# A nanobody against methylated-DNA--[protein]-cysteine S-methyltransferase

The target is methylated-DNA--[protein]-cysteine S-methyltransferase from Candidatus Woesearchaeota: MRLDERVWAFVSKVPEGKVTTYGEIAKALGTKAFRAIGGALSRNPTPIVVPCHRVVKSNGGIGGFFGKKRLISKKRELLEKEGIRFKERSDGLYVDDFKRMLFRF

The starting nanobody, numbered sequentially like the target, is: EVQLVESGGGLVQTGGSLRLSCTASGSSPNTRVKGWYRQVPGTQYELVAGINSGGIEYYEDSVKGRFTISRDNAKNTLYLQMNSLKPEDTGMYYCAGINKRTFKVSWGQGTQVTVSS

In silico complex, binder last:
């Protein structure tokens, strides 16, 4: 199975109301290829069906969406509808209660 | 083996309505239909609407207030009610679903929606 499909399969396990990180996906795959994981997420052909919006940074920062910063507001909207809250810091949006909201594989 | 079958497309005038349906046919209790996508030839696919397992609905900004997604879980059927249609909504509409055990994505073959001015 190709890397992209493996990434999408792991991401699809993340339940609504939770988030995961690039690092958790990397750990599940047994790799440190974080750029390759980010690439796979940006190539997701079926957003919502494969919930790539649920992948955030290791520090809880919201991160990008499809590799584009202008889509961060859409990512925030998707996550807020699922019950994720954010707190604003000077450098961006962070998942509120991140430790509790984090899904590990 | 699962097949996703879209229906309900057609030719309508601006301001008209269509209702799309997508059914997972065959023996596929593990496949859940969740999203509608569209493509104008020569462009990328775009999400139109989706519905998650908890029933939360998602809409592309350009269709909010005009389109409504719904799902009948007993029939494994996904619907898209499209009102106040515009020429910009013209395209091939596809549904997609995911197998909840294998996480494999399945697509339908698409149904054409054409909105005339």

Every structure and binding outcome here comes from computational prediction rather than measurement.

## CDR2 and CDR3

As a result of G50Y/N52H/F103N, much of the predicted affinity is lost against the starting design, our current lead. In the lead, binder G50 grazes target I48, N52 hydrogen-bonds to target E16, and F103 rests against the target helix at A9, S12 and K13. The variant has no reliable docked position, so the damage cannot be traced to one substitution.

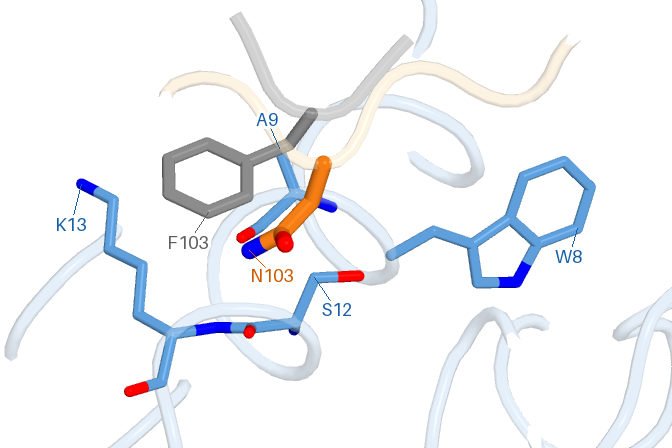
F103N overlaid on the lead's pose near target W8, A9, S12 and K13, with the old side chain gray, the new one orange and target residues blue. In every panel, a dashed line is a polar contact in that particular model; a bond that most other predictions lack is treated as absent in the text.

Y59S/G97S is predicted to be a worse binder than the current lead. Binder S59 keeps the backbone hydrogen bond to target K74, and S97 only brushes target V49, as the glycine does. These unchanged contacts do not explain the drop.

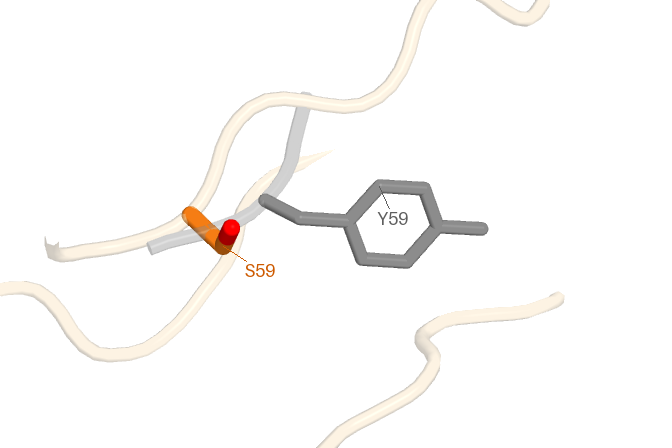
Y59S, with no target residue close enough to be drawn.

The G50Q/V105Y variant is predicted to bind far worse. In the lead, binder G50 lightly touches target I48, and V105 skims target T46, V49 and V50. Both replacements are larger and may crowd this loop, though the model gives no trustworthy complex in which to check.

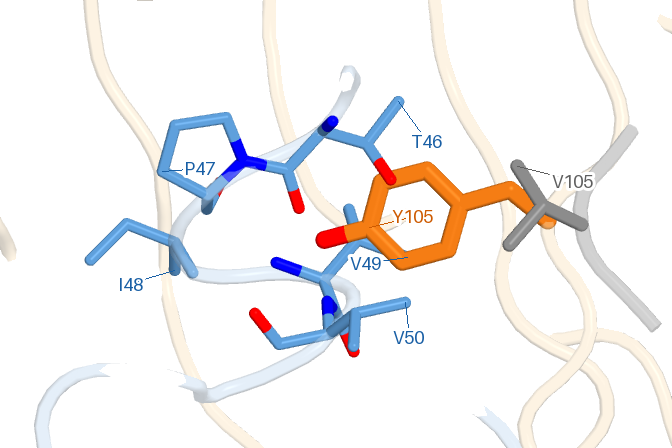
V105Y overlaid on the lead's pose beside target T46, P47, I48, V49 and V50.

Set I51W/G54F against the current lead, and the predicted advantage goes to the lead by a wide margin. Binder I51 has only slight contact with target I48, while the G54 backbone hydrogen-bonds to target E16. With both aromatics present, the binder's placement becomes uncertain. The rings may disturb the shape of CDR2.

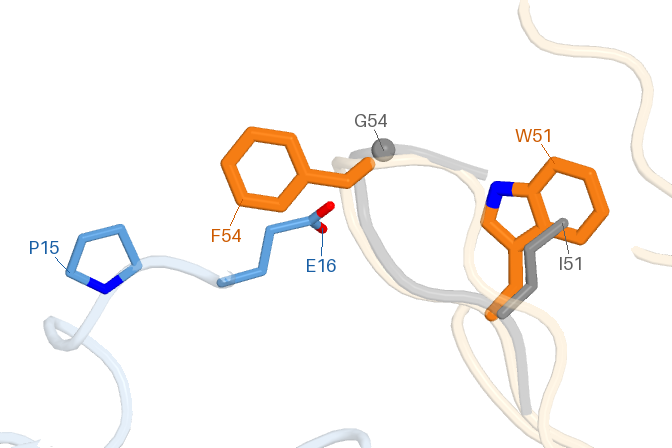
G54F and I51W overlaid on the lead's pose near target P15 and E16.

## The surface around target E16 and E82

For G50Y/N52T/G54R, the prediction is a much looser binder. It alters both of the binder's hydrogen-bond partners for target E16 and again puts a ring next to target I48. No convincing complex emerges. Enlarging G50 is a recurring suspect, but its companions could also contribute.

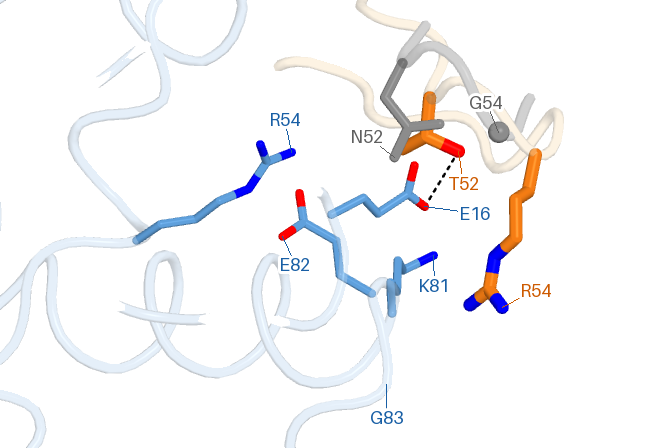
G54R and N52T with the target's E16, R54, K81, E82 and G83.

With G54D/I98A, predicted affinity is lost. Binder D54 trades a backbone hydrogen bond to target E16 for an uncomfortable meeting of negative charges. In CDR3, A98 hardly reaches target V49, which isoleucine presses against. Binder N52 and S53 gain contact with E16, but apparently too little to offset the repulsion and thinner hydrophobic packing.

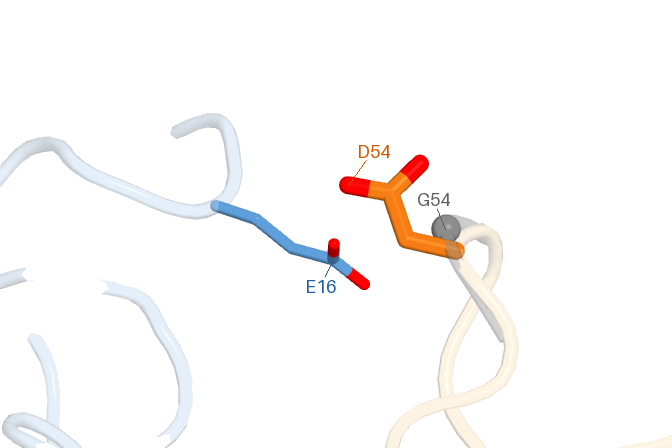
G54D beside target E16.

N52D/E57D/G97A is a weaker binder than the current lead in the model. Binder D52 gives up the hydrogen bond to target E16 and puts an acid near both E16 and E82, a likely source of repulsion. Binder D57 loses the backbone hydrogen bond to target K81, while position 97 stays marginal to target V49.

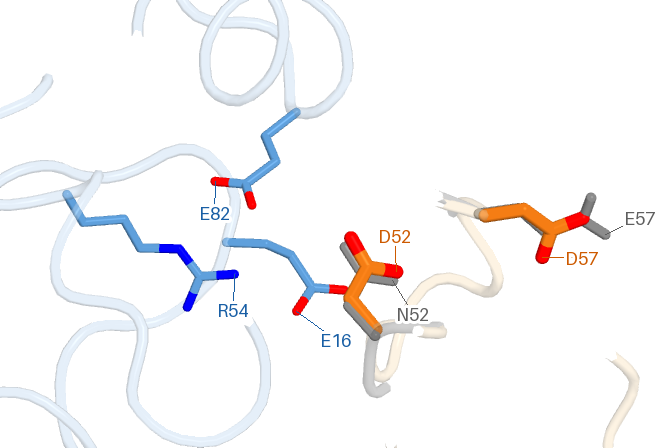
N52D and E57D with the target's E16, R54 and E82.

The N52M/S53R/Y58R variant is expected to bind far worse, and its docking is unresolved. Binder S53 only grazes target E16, but methionine cannot reproduce N52's hydrogen bond there. The larger sacrifice may be binder Y58, which nestles among target I48, L78, K81 and E82 and hydrogen-bonds to E82. A flexible, charged arginine is a poor copy of that ring.

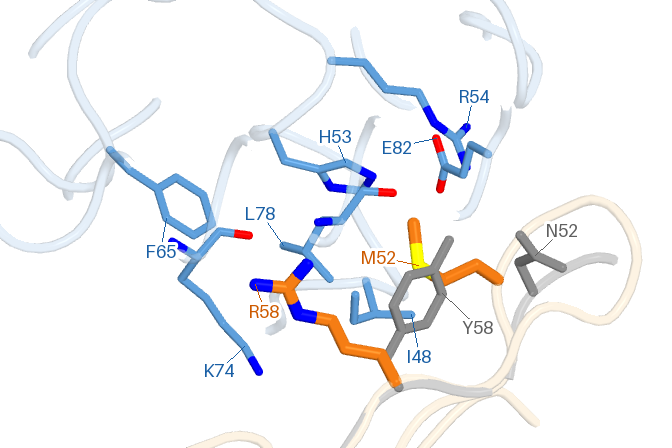
Y58R and N52M overlaid on the lead's pose near target I48, K74, L78 and E82.

Between G50I/I56V and the current lead, the prediction strongly favors the lead. Valine shortens binder I56, which lies against target K81 and E82, and isoleucine adds bulk at G50 beside target I48. No dependable pose results. Since I56V is conservative, a lack of room at position 50 looks the likelier cause.

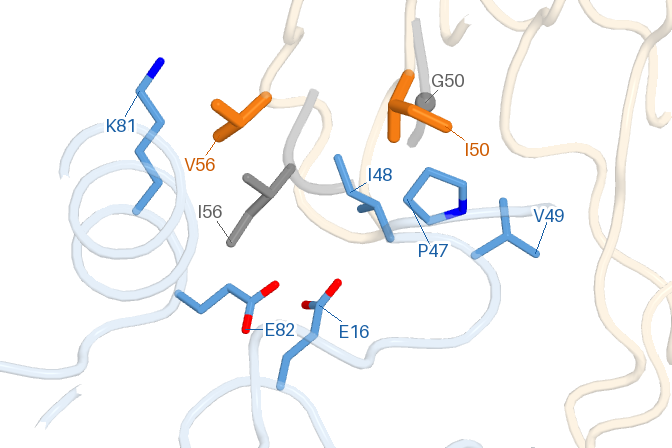
I56V and G50I with target E16, P47, I48, V49, K81 and E82.

G54R/F103G comes out as a probably looser binder. Binder R54 keeps the backbone hydrogen bond to target E16 and adds a salt bridge, and S53 gains a hydrogen bond there too. However, binder G103 only skims the target helix that phenylalanine covers at A9, S12 and K13. Losing the ring plausibly outweighs the new charge pair.

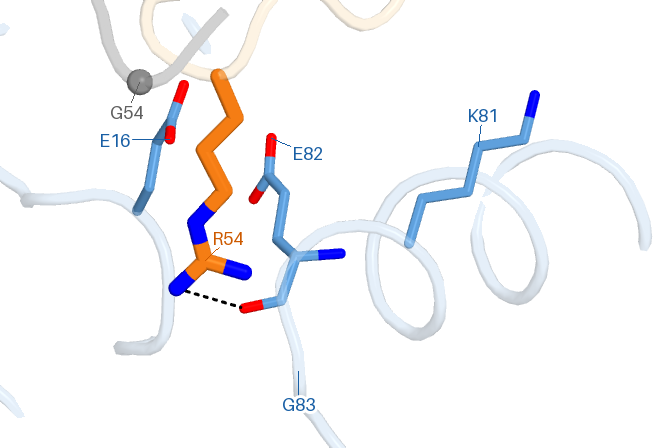
G54R with target E16, K81, E82 and G83.

I56E/Y58M/V105M brings a large loss of predicted affinity, with no credible binding geometry. It puts an acid where binder I56 meets target K81 and E82, removes Y58's ring and its hydrogen-bonding hydroxyl, and lengthens V105 near target V49. Any of these could be responsible.

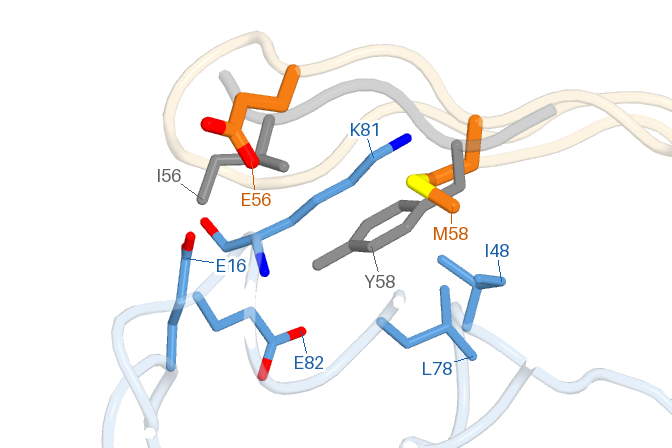
Y58M and I56E with target E16, I48, L78, K81 and E82.

## Around target S12 and V49

G97I/I98L is predicted to be about as good a binder as the current lead, which stays in place. Binder I97 still hardly touches target V49, and L98 leans on target S12 instead of V49. Binder V33 moves in against target I48 and V49, while G54 loses its bond to target E16 and I56 its contact with target E82. Gains and losses seem to cancel.

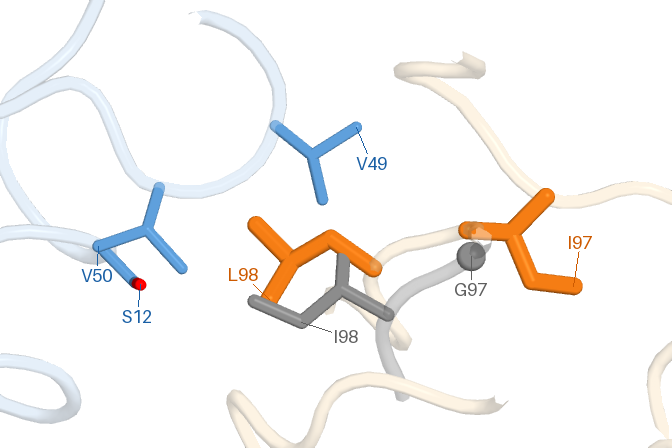
I98L and G97I with target S12, V49 and V50.

The I56R/F103Q variant is modelled to bind far worse. Both substitutions replace hydrophobic side chains with polar ones: binder I56 against target K81 and E82, and F103 against target A9, S12 and K13. Weakening two separate patches may be why the model cannot place the binder with confidence.

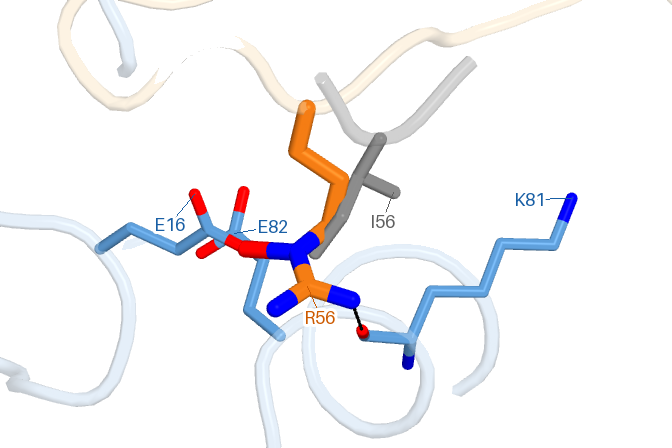
I56R with target E16, K81 and E82.

For T31L/K34M/I98L versus the current lead, the predicted advantage goes to the variant, and all three substitutions carry forward. Binder L98 again shifts to target S12 and V33 settles against target V49, while the G54 bond to target E16 and the I56 contact with target E82 disappear. In CDR1, position 31 has no steady target contact and 34 only grazes V49, before and after. As G97I/I98L merely ties, the CDR1 changes may help indirectly, but the contacts do not show how.

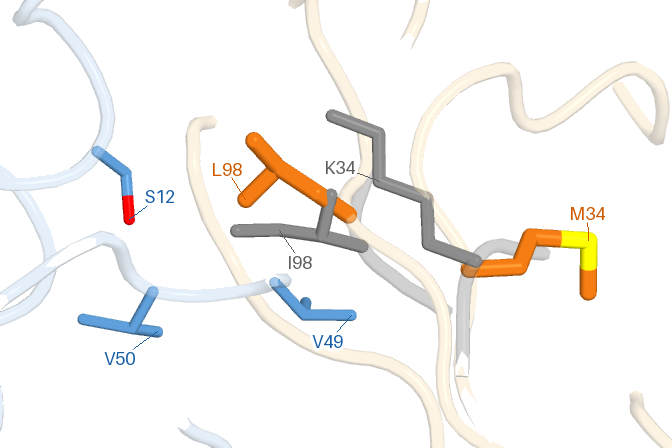
I98L and K34M with target S12, V49 and V50.

S53P/L98I is likely a looser binder than this new lead. Isoleucine returns binder position 98 from target S12 to V49, and proline ends S53's faint contact with target E16. Proline also restricts the backbone and lacks an amide hydrogen, so this result cannot establish that leucine is better at 98.

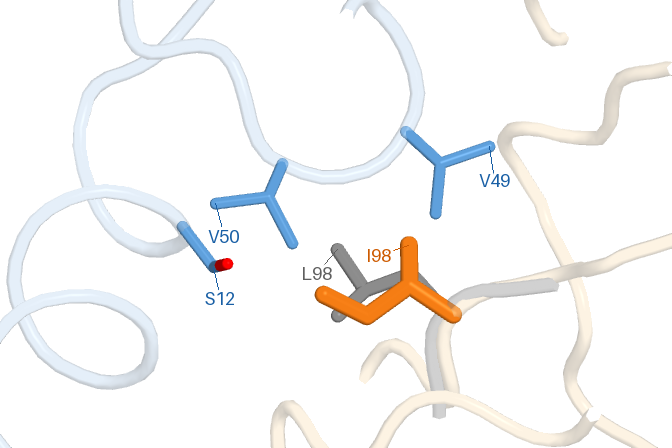
L98I with target S12, V49 and V50.

## The CDR2 loop and its neighbors

As a result of N52Y/Y59F, predicted affinity falls. Binder Y52 lies against target E16, I48 and E82, hydrogen-bonding to E82 instead of E16. Binder Y58 loses its own hold on E82, suggesting that the tyrosines compete. Binder F59 no longer bonds to target K74, and although V33 gains contact with target I48, Y37 loses target V49. A well-connected new residue can cost its neighbors their contacts.

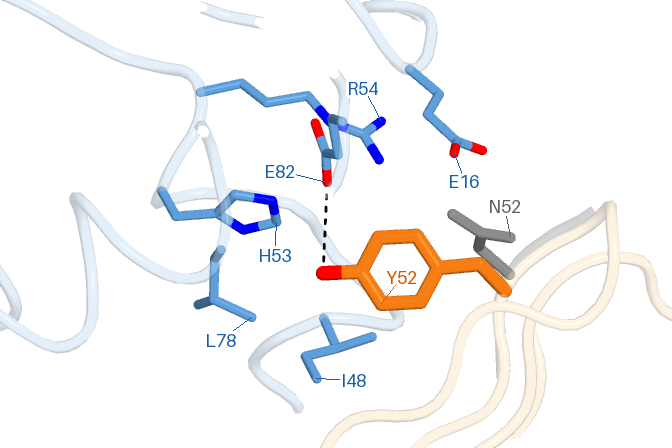
N52Y with the target's E16, I48, H53, R54, L78 and E82.

R32K/G54R is predicted to be a better binder and becomes the current lead. Where binder G54 only grazes target E16, arginine lies along it and forms a salt bridge. Binder N52 also closes in on E16, and S53 hydrogen-bonds to it through both backbone and side chain. Position 32 has no steady target contact either way, so G54R is the likelier contributor, though it is not isolated. Its earlier setbacks may reflect its companions, G50Y/N52T and F103G.

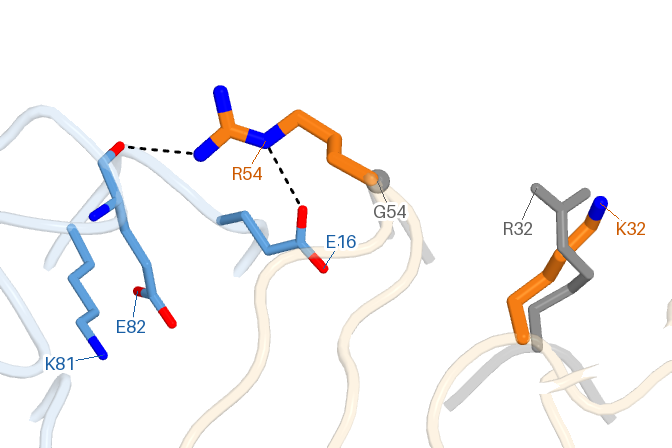
G54R and R32K with target E16, K81 and E82.

The V33F/Y58V/V105W variant is expected to bind far worse, and no reliable complex forms in the model. Binder V33 and V105 both sit against target V49 in this lead, so two large rings may overfill the space. Meanwhile, valine at binder position 58 cannot supply tyrosine's broad surface or its hydrogen bond to target E82.

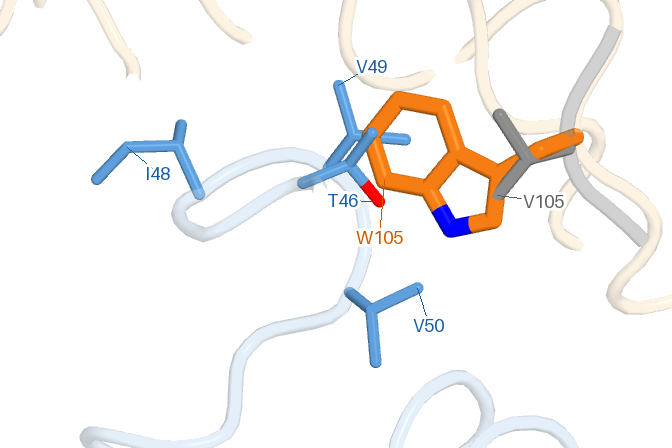
V105W overlaid on the lead's pose beside target T46, I48, V49 and V50.

Comparing N52T/F103D with the current lead, the prediction favors the lead. Binder T52 preserves the contacts with target E16, but S53 loses its hydrogen bonds there. Binder I56 regains target E82, and W107 loses target P45. Binder D103 forms a salt bridge with target K13, which seems a poor exchange for phenylalanine's coverage of A9, S12 and K13.

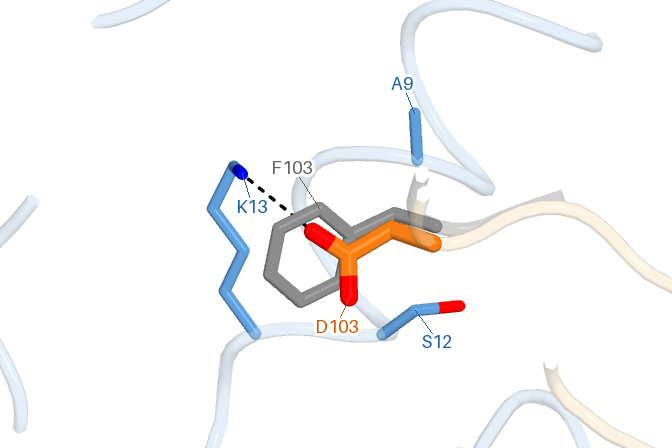
F103D with target A9, S12 and K13.

## What this target wants

The best design overall carries T31L/R32K/K34M/G54R/I98L. It is predicted to bind far better than the start, with a confidently modelled interface: EVQLVESGGGLVQTGGSLRLSCTASGSSPNLKVMGWYRQVPGTQYELVAGINSRGIEYYEDSVKGRFTISRDNAKNTLYLQMNSLKPEDTGMYYCAGLNKRTFKVSWGQGTQVTVSS

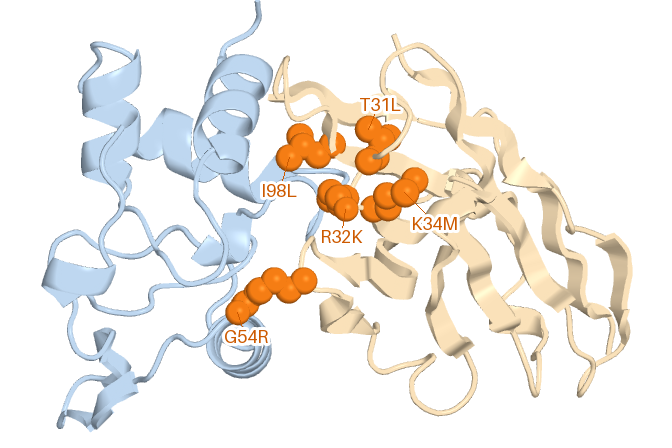
The final complex, with the target pale blue, the binder pale orange and side chains that differ from the start as orange spheres.

The predictions favor polar and positive partners for target E16: binder N52 and S53 for hydrogen bonds, and R54 for a salt bridge. They also favor keeping two aromatics. Binder Y58 spans target I48, L78 and K81 and bonds to E82, with I56 alongside on K81. Binder F103 covers the helix at target A9, S12 and K13, with L98 beside it on S12.

The target loop from P45 to V49 suits hydrophobic partners: binder V33, Y37 and V105 at V49, L47 at I48, and W107 at P45 and T46. Binder Y37 also hydrogen-bonds to the backbone of target P47. Nearby, the backbones of binder E57 and Y59 bond to target K81 and K74, and binder D61 and K64 form salt bridges with target K74 and E77. Those framework residues are never varied, so their importance is inferred from the structure.

The predictions disfavor enlarging binder G50 or V105, putting acids at 52 or 54, and replacing I56, Y58 or F103. Every variant combines substitutions, so these are patterns rather than isolated effects. Together they favor leaving the hydrophobic contacts intact and adding complementary charge at target E16.